# Fitting a nanobody to a T cell receptor domain

A flat protein surface offers a binder little to reach into. This site on human T cell receptor alpha variable 9-2 is mostly β-strands, where greasy and aromatic side chains lie among polar ones. A nanobody has to cover the former while finding partners for the latter.

The target: DSVTQMEGPVTLSEEAFLTINCTYTATGYPSLFWYVQYPGEGLQLLLKATKADDKGSNKGFEATYRKETTSFHLEKGSVQVSDSAVYFCALS

The starting nanobody: DVQLQESGGGLVQAGGSLRLSCAASGSIHSFPLLGWWRQAPGKEREFVARILGHGSTYLADSVKGRFTISIDSAENTLALQMNRLKPEDTAVYYCFAADDDVYWGQGTQVTVSS

Backbone model:
Amino acid sequence: DSVTQMEGPVTLSEEAFLTINCTYTATGYPSLFWYVQYPGEGLQLLLKATKADDKGSNKGFEATYRKETTSFHLEKGSVQVSDSAVYFCALS
Amino acid sequence: DVQLQESGGGLVQAGGSLRLSCAASGSIHSFPLLGWWRQAPGKEREFVARILGHGSTYLADSVKGRFTISIDSAENTLALQMNRLKPEDTAVYYCFAADDDVYWGQGTQVTVSS
């Protein structure tokens, strides 16, 4: 099983649309997770989805569990500077 | 109820190596995400490395080529092999494991002298 995503800090301009790609390879049906670490804070769960076609959402972020493309891309429209953080995609 | 305990920190001269270990009370393979953060005096916590439960790794640019993250299944531990250490690597190193919640270890001090 594996996850491929862009890693490292994401620095944002306000009102931009943000997409952070995540694709995965897994046997069976993993749960999919996005975690975030804001400057000066610990890691926290941002959102998750536990079965195909579910959509996780939180703080204006969304990601859809797409079995067809084996993807869980994180999206937010109208981003803010406060969304500048490190984002991590994971599966279990 | 997950407990994490780091070990392997210490004092080392620049150019040296250390291996940190993080022992978990539950199966380390049950976590989608494991990794290491560090915090130097007066600085914010900095991402170092993460590993997915099945082995895919990612390391911060500042440590790429010098550090390696791995899981030792036989010992049920997460490891960070740190080579070619620099004074700027001086920090408290914390392991973490994440599922629905995020669990942190207590930290282990690494000091790199010039």

Every structure and outcome here is computed, and none is measured in a laboratory. Numbering runs sequentially along each chain rather than following an antibody scheme.

## CDR3, facing the target's Tyr35 and Lys48

Does predicted binding go up, go down or stay flat after D100L? Down. The binder's Asp100 forms a salt bridge with the target's Lys48, and with leucine there the complex cannot be placed reliably. Losing the charge partner is the likely cause.

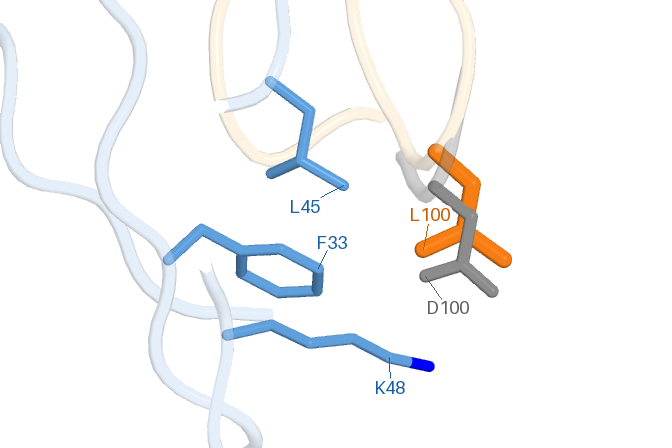
D100L near the target's Phe33, Leu45 and Lys48, with the old side chain gray, the new one orange and target residues blue. Only one of the repeated predictions is pictured each time, with dashes for its possible hydrogen bonds; the text goes by what most predictions agree on, which may be fewer bonds.

How does D99S rate for predicted binding? Neutral, most likely. The binder's residue 99 hydrogen-bonds to the target's Tyr35 through its backbone, which serine does as readily as aspartate. The starting sequence remains the working design.

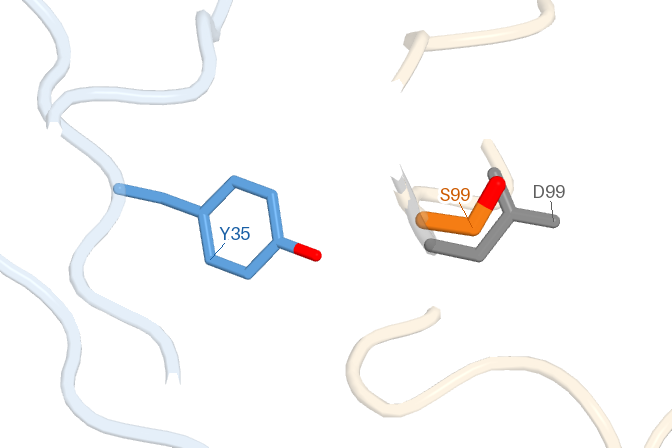
D99S beside the target's Tyr35.

Does A98L favor or disfavor complex formation? The prediction disfavors it. The binder's Ala98 rests against the target's Tyr35, and the leucine version has no dependable binding geometry. There may be room for little more than a methyl group.

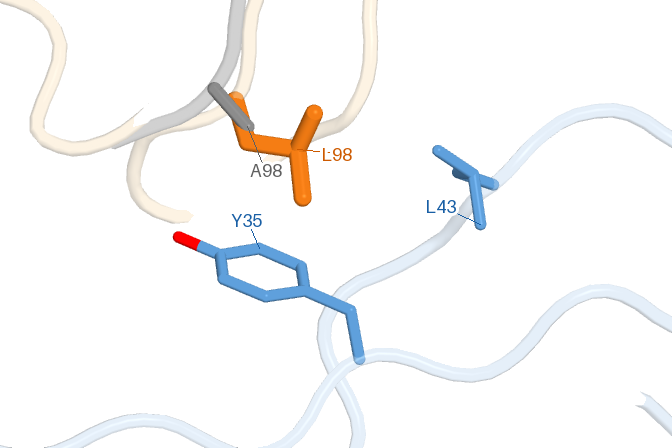
A98L with the target's Tyr35 and Leu43.

## CDR2 and the target's N-terminal stretch

Is the Y58K variant a better binder than the working design? No, it is predicted to be about equal. The binder's Tyr58 lies against the target's Glu7 and hydrogen-bonds to the backbone of its Gly8. Lysine might seem a natural partner for glutamate, but it makes no lasting contact and is not kept.

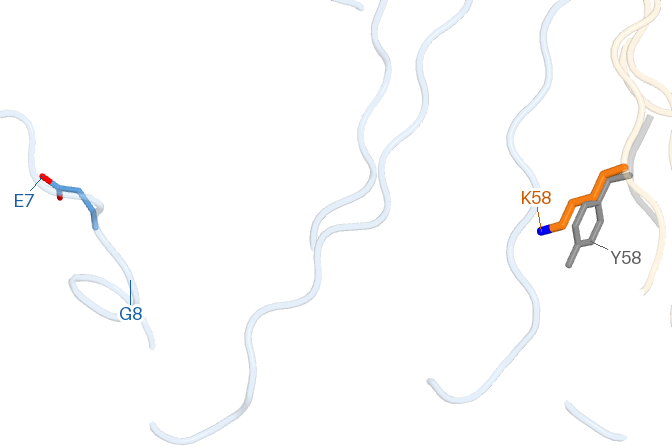
Y58K near the target's Glu7 and Gly8.

Does L52I give a stronger binder, a weaker one or no change? A stronger one, as modelled. Both side chains touch the target's Val3 and Ala90, but now the binder's Ser56 also meets the target's Ser2, and its Tyr58 hydrogen-bonds to the Val3 backbone. Isoleucine branches closer to the main chain, which may seat CDR2 better. This becomes the working design.

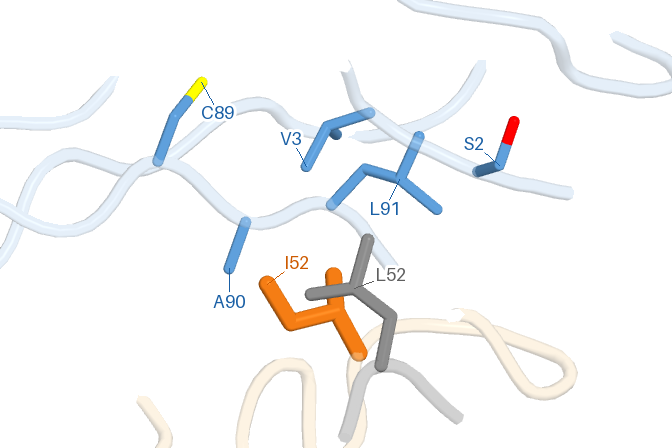
L52I among the target's Ser2, Val3, Cys89, Ala90 and Leu91.

## The loops around the target's Leu91 and Ser92

Would swapping in S30Y be an upgrade? More of a wash, by prediction. Serine or tyrosine, this CDR1 position only grazes the target's Ser92, so the added ring finds little to do.

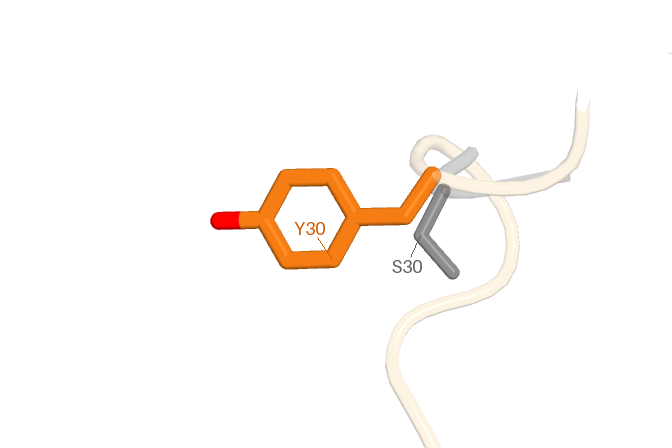
S30Y, with no target residue close enough to draw.

Which way does predicted binding move after R50G, G53L and D100M together? Far down, with no reliable arrangement of the complex. The binder gives up Arg50's contact with the target's Phe88 and Asp100's salt bridge, while adding bulk at Gly53, next to the target's Leu91. Any of these could contribute.

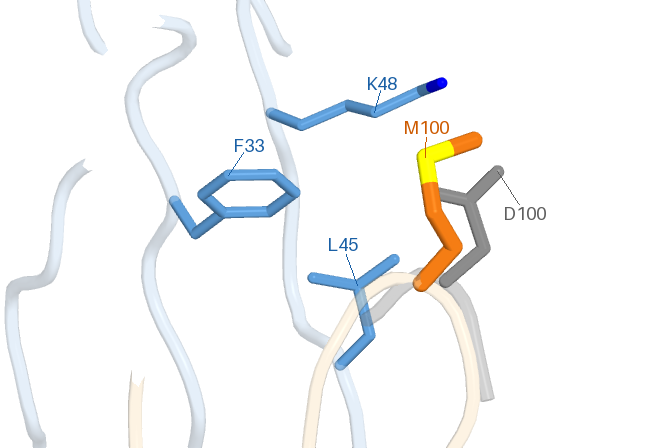
D100M with the target's Phe33, Leu45 and Lys48.

How does G53M rate on its own? Very harmful to predicted binding. Like glycine, methionine only brushes the target's Leu91. New contacts appear elsewhere, but the binder's Ser56 leaves the target's Ser2, and its Tyr58 loses the bond to Val3. CDR2 may need glycine's small size or backbone freedom to hold its shape.

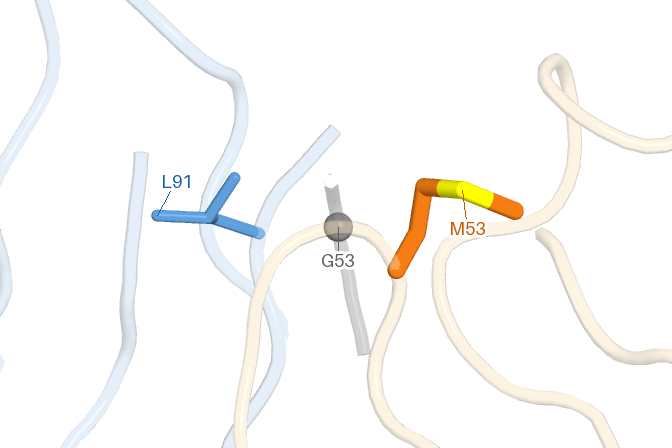
G53M beside the target's Leu91.

Do S30Y, L33F and D99N together favor the complex? They are predicted to disfavor it. The binder's new Phe33 reaches beyond the target's Tyr35 to Leu43 and Phe88, while Asn99 keeps the backbone bond and Tyr30 stays peripheral. The contacts don't explain the loss, and touching more residues need not mean fitting better.

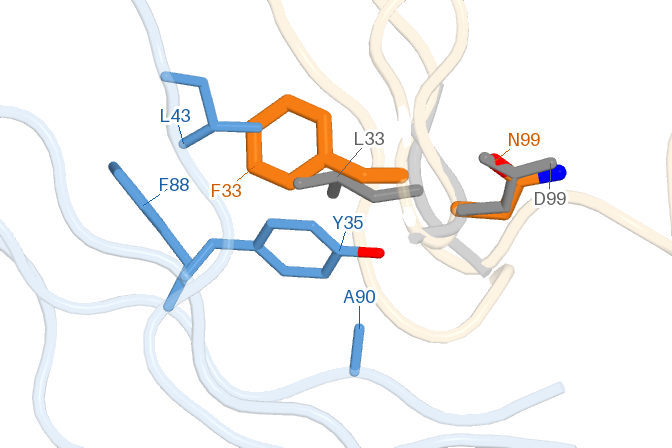
L33F and D99N with the target's Tyr35, Leu43, Phe88 and Ala90.

Does a design with S30Y, F31M and D99S beat the working design? Yes, it is predicted to bind better. The binder's Met31 skims the target's Ser92, where phenylalanine had no steady partner, and Ser99 keeps the backbone bond. Its Val102 gains contact with the target's Tyr35 and Gln44, though its Tyr58 leaves Glu7.

S30Y and D99S were each neutral alone, but F31M is never tested separately, so the credit cannot be assigned. All three edits enter the working design.

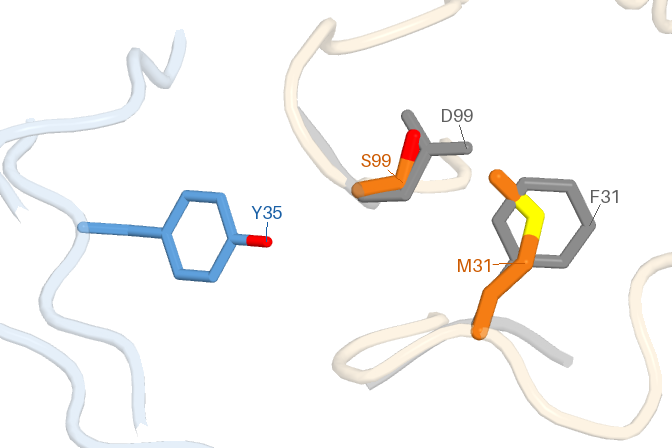
D99S and F31M, shown with the target's Tyr35.

## Across the CDRs

Do G53A, Y58S and S99A make a stronger binder, a weaker one or neither? A much weaker one, as computed. The binder's Ala53 makes no consistent contact, Ser58 trades the target's Val3 for a hydrogen bond to Glu7, and Ala99 retains the backbone bond. Its Ser56 and Val102 lose contacts too. Replacing Gly53 is a suspect, given G53M, but this design does not isolate it.

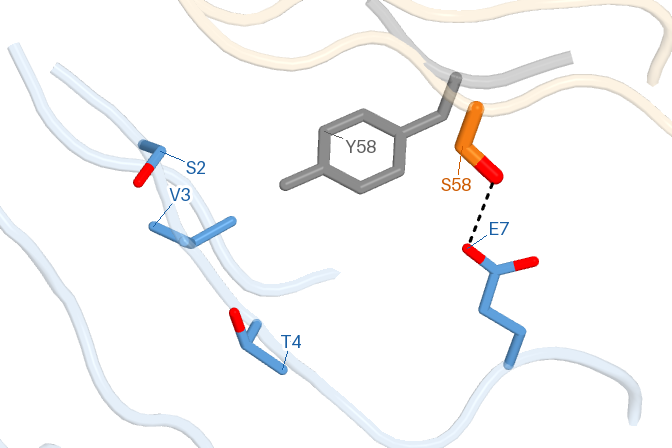
Y58S with the target's Ser2, Val3, Thr4 and Glu7.

Would D100T be an upgrade? No, a predicted downgrade. Threonine still hydrogen-bonds to the target's Lys48, but the salt bridge is gone, and the binder's Val102 slips off the target's Gln44. Together with D100L, this suggests that the charge matters and polarity alone is not enough.

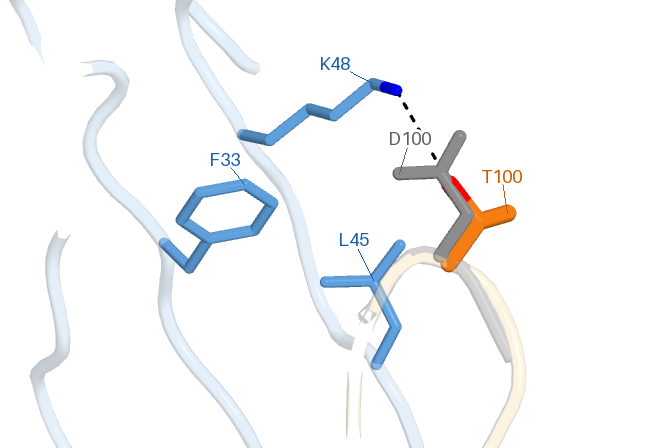
D100T near the target's Phe33, Leu45 and Lys48.

Is predicted binding up, down or flat after H29S? Flat. Neither histidine nor serine engages the target steadily from this CDR1 position, and the working design keeps His29.

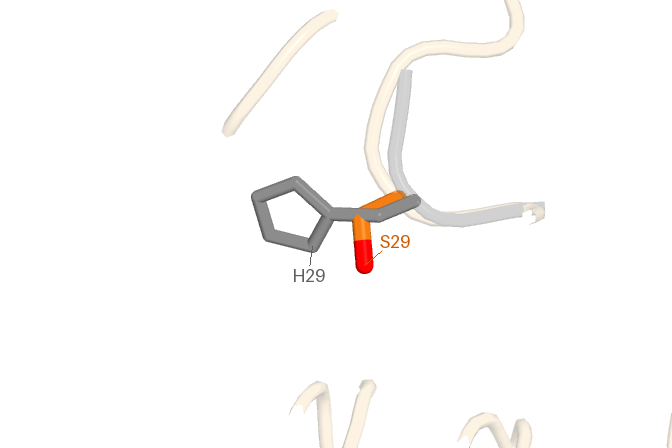
H29S, with no target residue near enough to show.

How does I52L, a return to the original residue, rate? Very harmful, the prediction says. Leucine still meets the target's Val3 and Ala90, and the binder's His54 gains contacts, but its Ser56 loses hold of the target's Asp1 and Ser2. Again, the branching of residue 52 seems to govern how the rest of CDR2 lies.

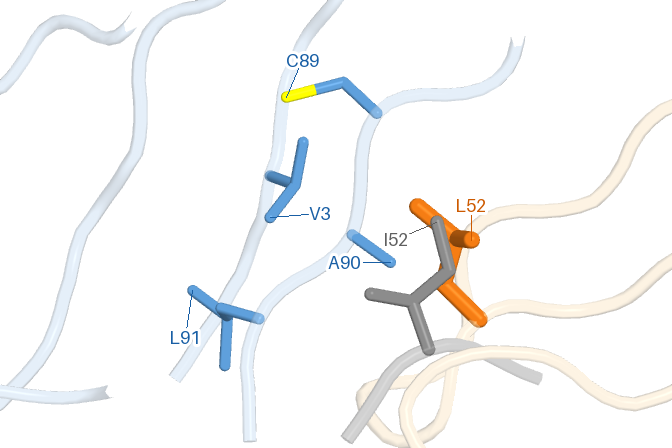
I52L against the target's Val3, Cys89, Ala90 and Leu91.

## The hydrophobic patch around the target's Leu43

Is complex formation favored or disfavored by F96L? Favored, in the prediction. The smaller CDR3 side chain still touches the target's Leu43, and the binder's Leu33 now reaches both Leu43 and Ala90. The binder's Trp37 also turns a simple contact with the target's Gln37 into a hydrogen bond. Removing the ring may let these neighbors settle closer, and Leu96 joins the working design.

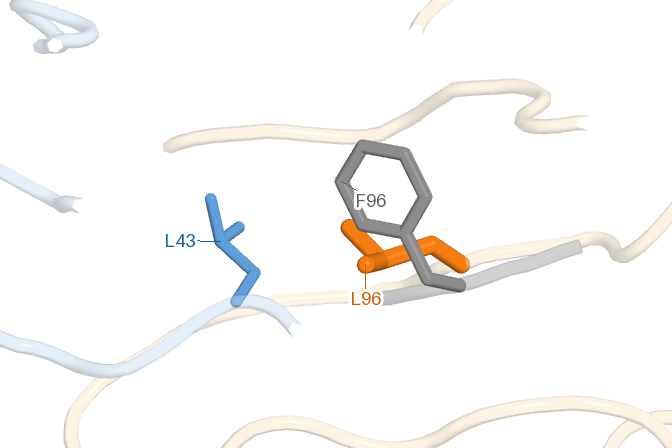
F96L beside the target's Leu43.

Does a variant with P32A, L33H and D100Y outdo the working design? No, it is predicted to bind far worse, and its placement is uncertain. The edits remove the proline lying against the target's Phe33 and Ser92, put a polar ring into a greasy patch, and give up the Lys48 salt bridge. Their separate costs are unknown.

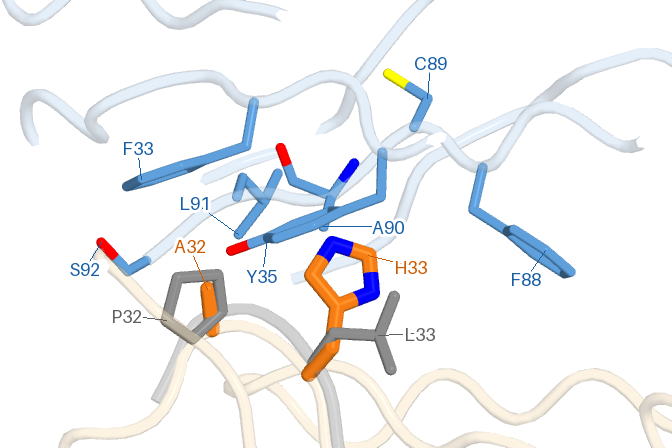
L33H and P32A laid onto the earlier design's pose, with the target's Phe33, Tyr35, Phe88, Cys89, Ala90, Leu91 and Ser92.

## What the target asks of a binder

The best design carries S30Y, F31M, L52I, F96L and D99S. It is predicted to bind far better than the start, through a confidently modelled interface.

Its sequence: DVQLQESGGGLVQAGGSLRLSCAASGSIHYMPLLGWWRQAPGKEREFVARIIGHGSTYLADSVKGRFTISIDSAENTLALQMNRLKPEDTAVYYCLAASDDVYWGQGTQVTVSS

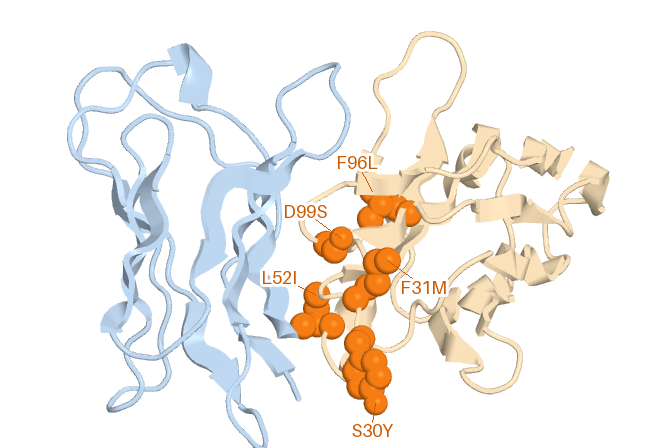
The whole final complex, with the target pale blue, the binder pale orange and the side chains that differ from the start as orange spheres.

The predictions favor modest hydrophobic side chains over the target's Tyr35, Leu43 and Ala90: alanine at binder position 98, leucine at 96 and, less certainly, leucine at 33. The binder's Pro32 covers the target's Phe33, while its framework Trp37, Phe47 and Trp104 cover Leu43 and Phe88 between them, though none of these four is tested alone.

At the target's N-terminal stretch, the predictions favor isoleucine at binder position 52 and glycine at 53, with Ser56 and Tyr58 hydrogen-bonding to the target's backbone. Opposite the target's Lys48, they favor a negative charge, supplied by Asp100. Binder position 99 works through its backbone and accepts aspartate or serine, and positions 29 and 30 tolerate the swaps tried.

The changes to avoid, by these predictions, are added bulk at binder positions 53 and 98, leucine at 52 and an uncharged residue at 100.